# Tuning a minibinder against a bacterial phosphoesterase

Target phosphoesterase: MKVVVFSDTHLNHVNRDLERLCDRYCREADLVIHLGDWVRAPVLDFFEQYPLEGVCGNMDDAVLRSRLPDRKVLHLNGHRVGIVHGWGPGGDLRARLRGEFSGVEAILYGHTHLPFKGTEDGVFWMNPGSVFSGRGRVRSSLAILHLGPTIDGEIVEL

Starting minibinder: HPLTQAELIKIYDELFEEFLDLLDEFAEELENAESEEEQEEVMAYWFGKFYEFYKENASKLTPKYIKDLIIDSTAILEASIEAVLSR

Modelled complex:
Amino acid sequence: MKVVVFSDTHLNHVNRDLERLCDRYCREADLVIHLGDWVRAPVLDFFEQYPLEGVCGNMDDAVLRSRLPDRKVLHLNGHRVGIVHGWGPGGDLRARLRGEFSGVEAILYGHTHLPFKGTEDGVFWMNPGSVFSGRGRVRSSLAILHLGPTIDGEIVEL
Amino acid sequence: HPLTQAELIKIYDELFEEFLDLLDEFAEELENAESEEEQEEVMAYWFGKFYEFYKENASKLTPKYIKDLIIDSTAILEASIEAVLSR
Repeated sequence: MKVVVFSDTHLNHVNRDLERLCDRYCREADLVIHLGDWVRAPVLDFFEQYPLEGVCGNMDDAVLRSRLPDRKVLHLNGHRVGIVHGWGPGGDLRARLRGEFSGVEAILYGHTHLPFKGTEDGVFWMNPGSVFSGRGRVRSSLAILHLGPTIDGEIVEL
Repeated sequence: HPLTQAELIKIYDELFEEFLDLLDEFAEELENAESEEEQEEVMAYWFGKFYEFYKENASKLTPKYIKDLIIDSTAILEASIEAVLSR
């Protein structure tokens, strides 16, 4: 099972770059996940053309908050995967997010705009980074998650 | 009136976004610098601006959250400098 993971798009409207990126990465994906900070409804509407799961981020407006959960546990190809945007300082963020889930094999999060991949105490962690908003010229990225007999993934620099 | 944890988190996240706006301006100026001397001048100017940003906003957060803001913003500032100067 191949999943494409986005976060922190920070778009007010759909643009040509988003369309091209999704044509390249989302057409062959079994699922698209967006981890929040969309930040307007037209962007969510655009992603809904794909098999989609999503959560609300800190910068999303009331319309998005009414349409998206704050967190969710997905059952993907026999794996339990937690998805959440994240809040507050980054230093203890994973520890705080770990407390938000039980019985998950992976946690996908955003918020920091810095990509991350790692395994801690049998839990696979992935942050795709920011797909369009490489703040301060930091490189943009997305993630690809592979759900086979085990969970694996990769950060794709854009 | 003491702020709730949720209110502090919202203020923290808004301040981090404001820092990212400053970081965007810094990175553009650093990228446009035509010499190592200009790069040093851009860095000196902007490090002063970042220090002022922390001073001006320190009273909006707890001491712990100000420290966390500096740590988090420094991490992305270092990634920004590396990205700009490695081109």

Every structure and binding outcome here is computed from a modeled interface, not measured.

## Helix 1 and the arginine-rich loop

Problem: The binder's Leu23 rests against the target's Gly136. Does Leu23→Thr help or hurt?

Solution: It hurts predicted binding, and no reliable pose emerges. Threonine is shorter, more polar and less suited to a helix, any of which could contribute. The starting design remains the baseline.

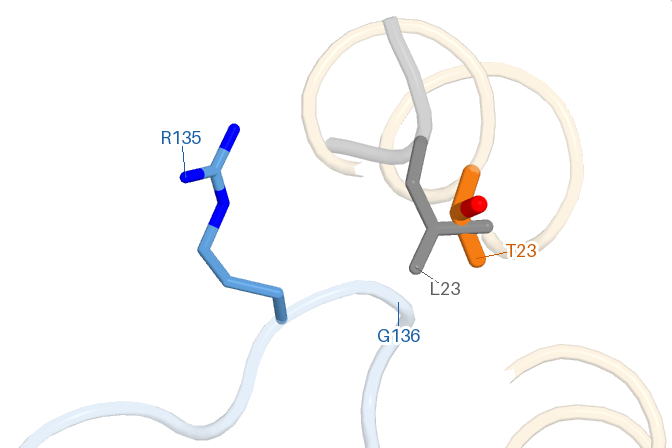
Leu23→Thr near the target's Arg135 and Gly136, with the old side chain gray, the new one orange and target residues blue. Throughout, dashed lines are the polar contacts of just the one model drawn; a bond that most other predictions lack is treated as absent in the text.

Problem: The binder's Glu31 forms a salt bridge with the target's Arg137. Does Glu31→Phe improve binding, or is it a liability?

Solution: It improves predicted binding and becomes the baseline. Phe31 lies against Arg137, while the binder's Glu28 takes over the salt bridge. The arginine probably benefits from having both an aromatic surface and a charge partner.

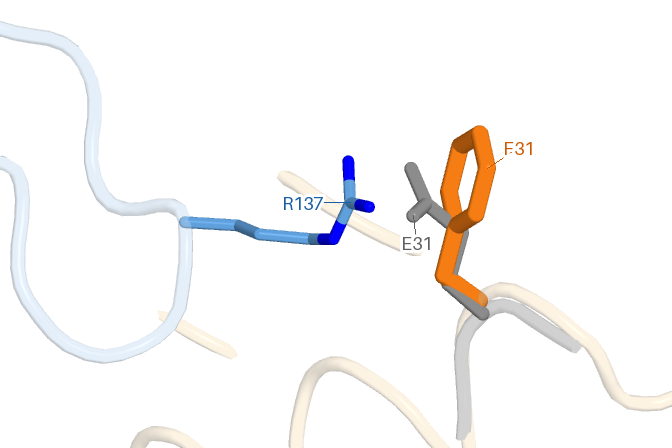
Glu31→Phe beside the target's Arg137.

Problem: The binder's Ala27 touches the target's Gly136 and Arg137, and Glu28 pairs with that arginine. Say we engineer in Ala27→Asp/Glu28→Asp. Gain, loss, or no real change?

Solution: A large predicted loss, with no dependable pose. Either mutation could be responsible, and we keep neither.

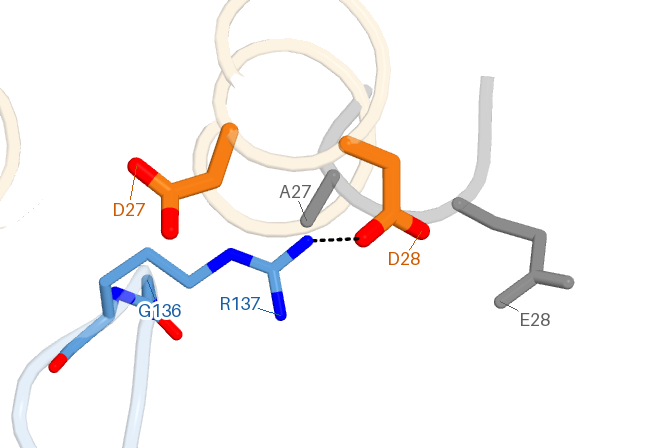
Ala27→Asp/Glu28→Asp near the target's Gly136 and Arg137.

Problem: The binder's Glu17 touches the target's Met59 and pairs with Arg135. Leu20 also contacts Arg135, and Leu23 meets Gly136. What would you expect from Glu17→Lys/Leu20→His/Leu23→Met?

Solution: Expect much weaker binding, likely. The model cannot place this binder reliably. Reversing a charge beside Arg135 is a plausible cause, though the mutations cannot be separated. The baseline stands.

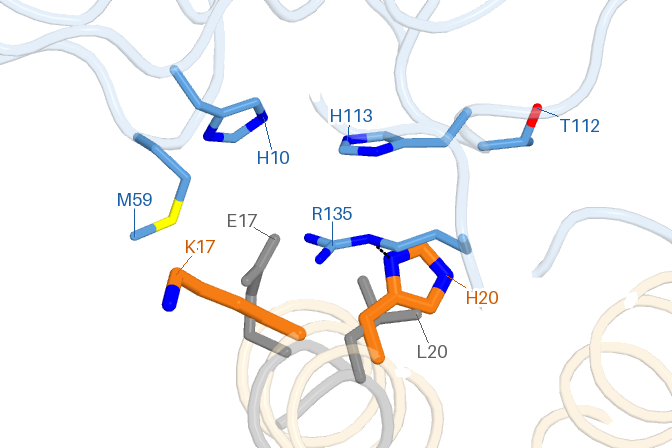
Glu17→Lys/Leu20→His with the target's His10, Met59, Thr112, His113 and Arg135.

Problem: Is binding worse or better with Ala27→Asp alone, where the binder's alanine meets the target's Gly136 and Arg137?

Solution: Much worse in the prediction, with the pose uncertain, so the baseline holds. In this arrangement, a spot against the loop backbone may leave little room for a carboxylate.

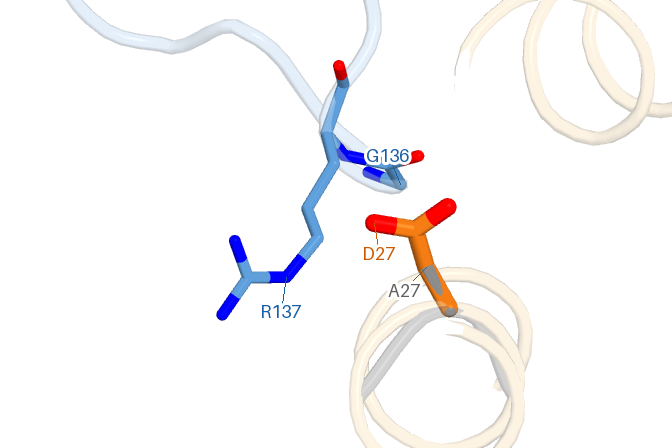
Ala27→Asp overlaid on the baseline pose, beside the target's Gly136 and Arg137.

Problem: The binder's Tyr12 covers the target's Gly88 and Pro89, Ala27 touches Gly136 and Arg137, and Glu28 pairs with Arg137. Does Tyr12→His/Ala27→Asp/Glu28→Asp help or hurt?

Solution: It helps predicted binding, and all three mutations enter the baseline. The binder shifts. His12 retains Pro89, Asp27 contacts Gly134 and Val138 and pairs with Arg139, and Asp28 touches Arg135 while pairing with Arg137.

The binder's Glu17 and Leu20 release Arg135, while Asp13, Phe16 and Leu20 settle against the target's His111, Thr112 and His113, respectively. The same aspartates fare badly with Tyr12, so His12 makes the difference here, perhaps because its smaller ring permits the shift.

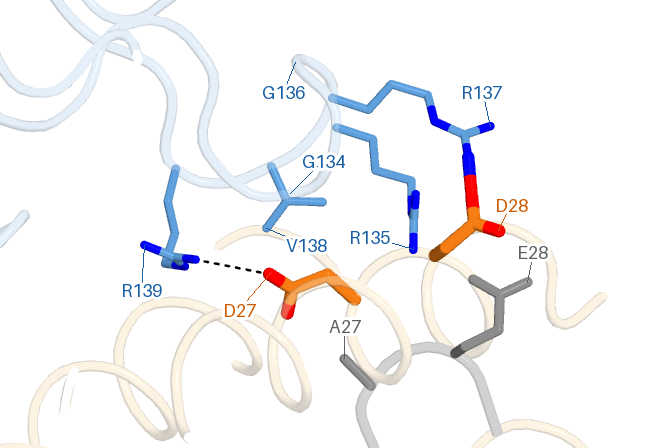
Ala27→Asp/Glu28→Asp along the target's loop from Gly134 to Arg139.

## Where helices 1 and 3 meet the target

Problem: The binder's Leu20 sits on the target's His113, Ala75 grazes Leu114, and Ala79 touches Arg139. Does Leu20→Gln/Ala75→Val/Ala79→Glu improve binding, or is it a liability?

Solution: It's a major predicted liability, lacking a trustworthy pose, and is dropped. Losing nonpolar contact with His113 is one possible cause among several.

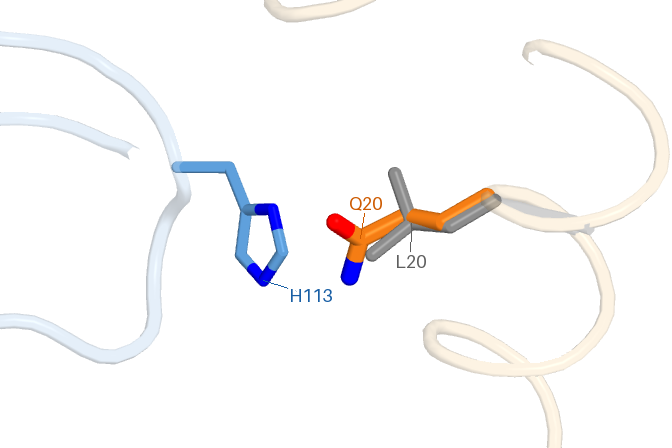
Leu20→Gln overlaid on the baseline pose, beside the target's His113.

Problem: The binder's Leu20 contacts the target's His113, and Asp68 contacts Pro89. Say we introduce Leu20→Met/Asp68→Lys. Gain, loss, or no real change?

Solution: A large computed loss, with no clear pose. The more flexible methionine or the reversed charge could be at fault. The baseline is unchanged.

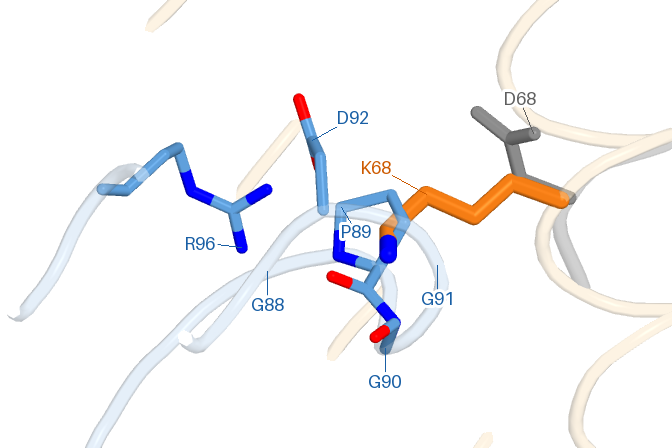
Asp68→Lys overlaid on the baseline pose, with the target's Gly88 through Asp92 and Arg96.

Problem: The binder's Asp27 touches the target's Gly134 and Val138 and pairs with Arg139. Asn32 brushes Arg137, and Val84 meets Val138. What would you expect from Asp27→Ala/Asn32→Glu/Val84→Ile?

Solution: Expect weaker binding, likely, so the baseline stays. Ala27 returns to Gly136 and Arg137, Ile84 touches Arg137, and Glu32 finds no lasting partner.

The binder slides back, with Glu17 and Leu20 regaining Arg135. Asp13 loses its hydrogen bond to Asn58 and its packing on His111, and Phe16 leaves Thr112. This suggests that Asp27 helps hold the shifted pose, although it is not isolated here.

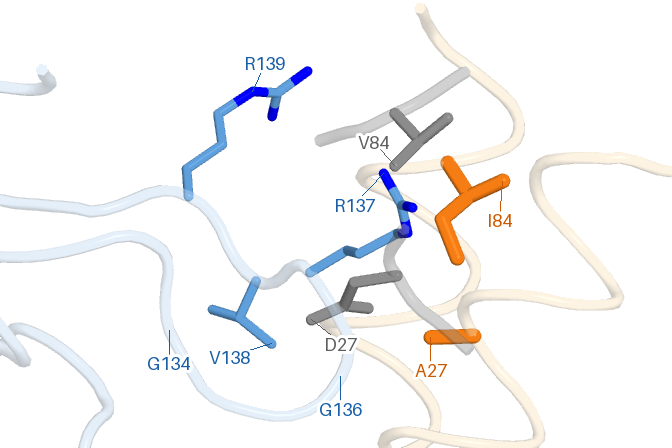
Asp27→Ala/Val84→Ile with the target's Gly134 and Gly136 through Arg139.

Problem: The binder's Ile76 nestles against the target's His113, Leu114 and Arg139. Is binding worse or better with Ile76→Val?

Solution: Far worse, the model predicts, and no firm pose is found. With its neighbors unchanged, the shorter valine may leave this patch underfilled. The baseline keeps Ile76.

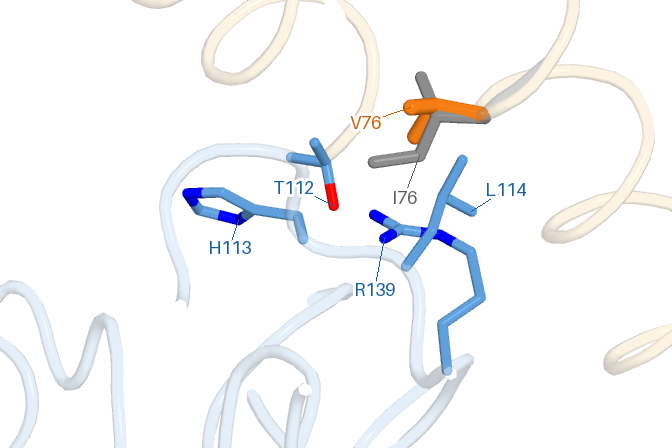
Ile76→Val overlaid on the baseline pose, with the target's Thr112, His113, Leu114 and Arg139.

Problem: The binder's Asp13 hydrogen-bonds to the target's Asn58, His111 and Gly88 backbone. Phe16 rests on Thr112, and Glu17 touches Met59 near the like-charged Asp8 and Asp37. Does Asp13→Phe/Phe16→Tyr/Glu17→Asp help or hurt?

Solution: It hurts predicted binding badly, leaving the pose unresolved. Phenylalanine cannot make Asp13's hydrogen bonds, which is a likely but unproven cause. Nothing carries forward.

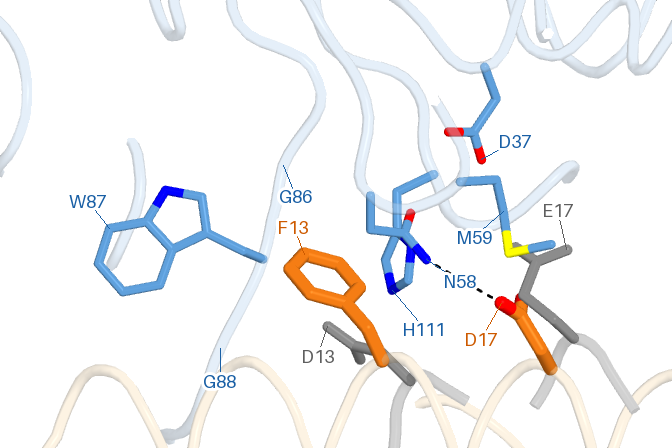
Asp13→Phe/Glu17→Asp with the target's Asp37, Asn58, Met59, Gly86 through Gly88 and His111.

Problem: The binder's Ile9 lies on the target's Trp87, Asp28 touches Arg135 and pairs with Arg137, and Ala79 meets Arg139. Does Ile9→Val/Asp28→Val/Ala79→Leu improve binding, or is it a liability?

Solution: It's a severe predicted liability with no reliable pose, so we keep the baseline. Reduced packing, a lost salt bridge and crowding at Arg139 could each contribute.

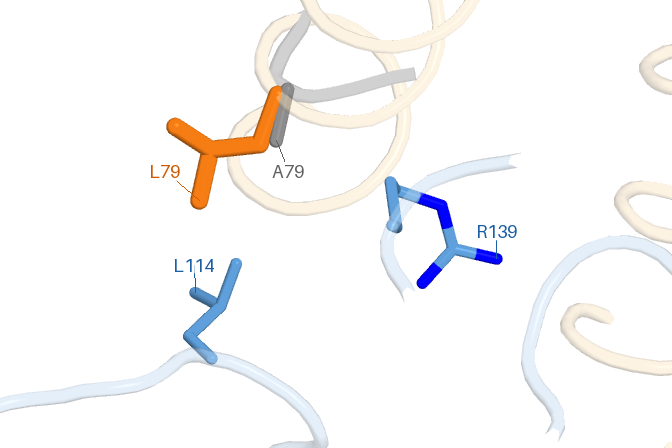
Ala79→Leu overlaid on the baseline pose, beside the target's Leu114 and Arg139.

Problem: The binder's Ala75 only grazes the target's Leu114, while Ile76 contacts His113, Leu114 and Arg139. Say we build in Ala75→Lys/Ile76→Val. Gain, loss, or no real change?

Solution: A predicted gain, and the pair joins the baseline. Both Lys75 and Val76 sit against Leu114. Because Val76 alone fares poorly, Lys75 accounts for the rescue, possibly by supplying packing through its long hydrocarbon stem. Lys75 with Ile76 is untested.

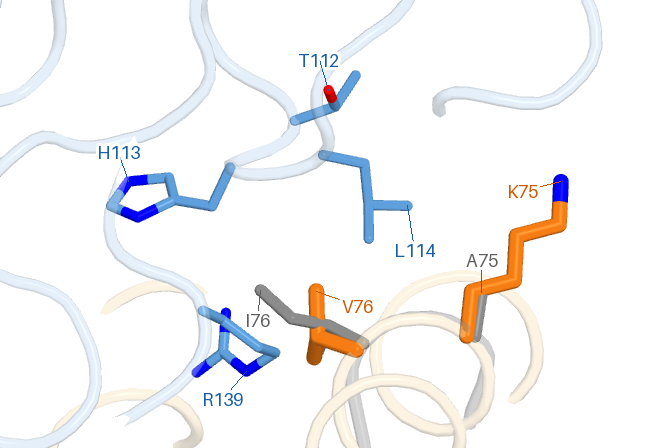
Ala75→Lys/Ile76→Val with the target's Thr112, His113, Leu114 and Arg139.

## The loops around Arg139 and Pro89

Problem: The binder's Leu23 now makes only glancing contact with the target's Arg139. What would you expect from Leu23→Glu?

Solution: Expect weaker binding, likely, and the baseline keeps leucine. Glu23 forms a salt bridge with Arg139, and the binder's Val76 gains contact with that arginine, so the contacts do not explain the decline. Leucine may help support the binder's own fold.

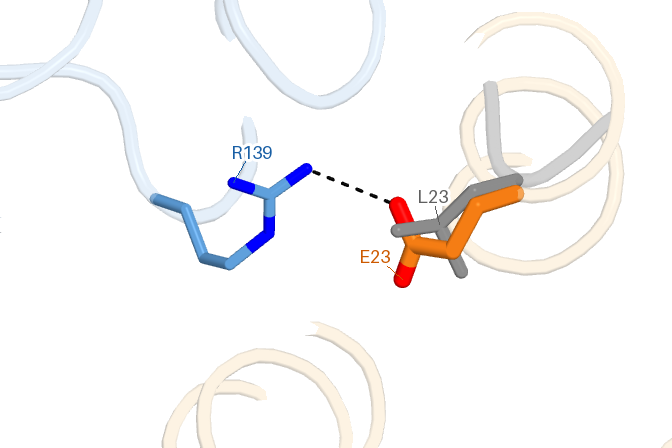
Leu23→Glu beside the target's Arg139.

Problem: The binder's Leu23, Glu25 and Asn32 lightly brush the target's Arg139, Arg135 and Arg137, respectively. Is binding worse or better with Leu23→Phe/Glu25→Ala/Asn32→Leu?

Solution: Much worse in the model, and the set is discarded. None of the new residues holds a steady target contact. The binder's Asp27 loses Gly134 and its salt bridge with Arg139, and Ala79 also leaves that arginine. Peripheral changes can apparently disturb more central contacts.

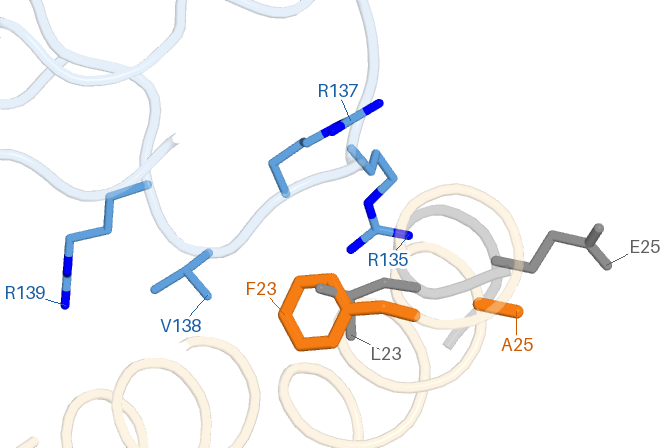
Leu23→Phe/Glu25→Ala with the target's Arg135, Arg137, Val138 and Arg139.

Problem: The binder's Tyr65 and Asp72 both lean on the target's Pro89, and Asp72 hydrogen-bonds to the Gly90 backbone. Does Tyr65→Leu/Asp72→Gly help or hurt?

Solution: It sharply hurts predicted binding, with no dependable pose, so the baseline stands. The pair removes an aromatic ring and a hydrogen-bonding side chain, and glycine may also loosen the helix.

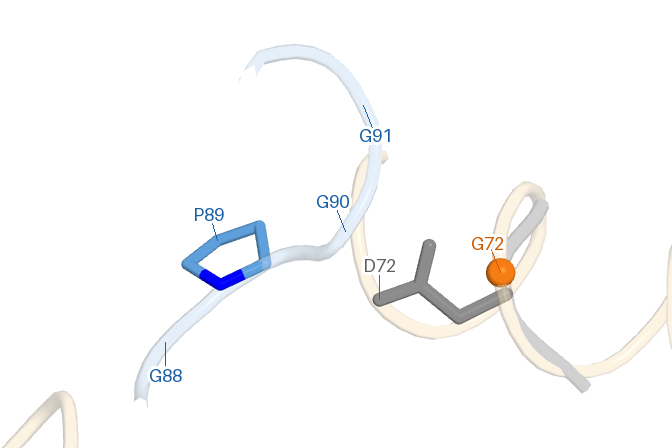
Asp72→Gly with the target's Gly88, Pro89, Gly90 and Gly91.

## What this target wants

The best design carries Tyr12→His/Ala27→Asp/Glu28→Asp/Glu31→Phe/Ala75→Lys/Ile76→Val. It has a confidently modeled interface and is predicted to bind far better than the start.

Final minibinder: HPLTQAELIKIHDELFEEFLDLLDEFDDELFNAESEEEQEEVMAYWFGKFYEFYKENASKLTPKYIKDLIIDSTKVLEASIEAVLSR

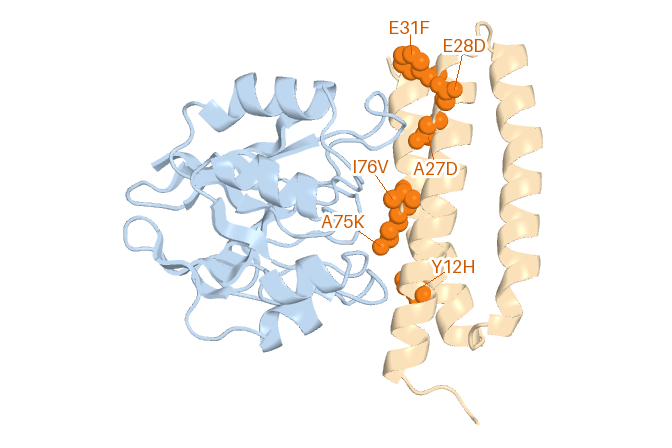
The final complex, with the target pale blue, the binder pale orange and side chains that differ from the start as orange spheres.

At the target's arginine-rich loop, the predictions favor well-placed acids and an aromatic ring: the binder's Asp27 for Arg139, and Asp28 and Phe31 for Arg137. The aspartates pay off only alongside His12. The binder's Ser80 adds a hydrogen bond to Arg139, and small nonpolar Ala79 and Val84 fit against Arg139 and Val138.

In the center, the models favor keeping the binder's Asp13 for hydrogen bonds to Asn58, His111 and Gly88. Nonpolar Phe16 and Leu20 cover the target's Thr112 and His113, while the Lys75/Val76 pair covers Leu114.

At the target's Trp87–Gly90 loop, they favor the binder's nonpolar Ile9 on Trp87, with His12, Tyr65, Asp68 and Asp72 around Pro89 and Asp72 accepting a backbone hydrogen bond. Much of this evidence comes from grouped mutations, so individual contributions remain uncertain.

The predictions argue against replacing the binder's Leu23, shortening Ile76 without Lys75, removing its hydrogen-bonding aspartates, or adding an acid merely because a target arginine is within reach.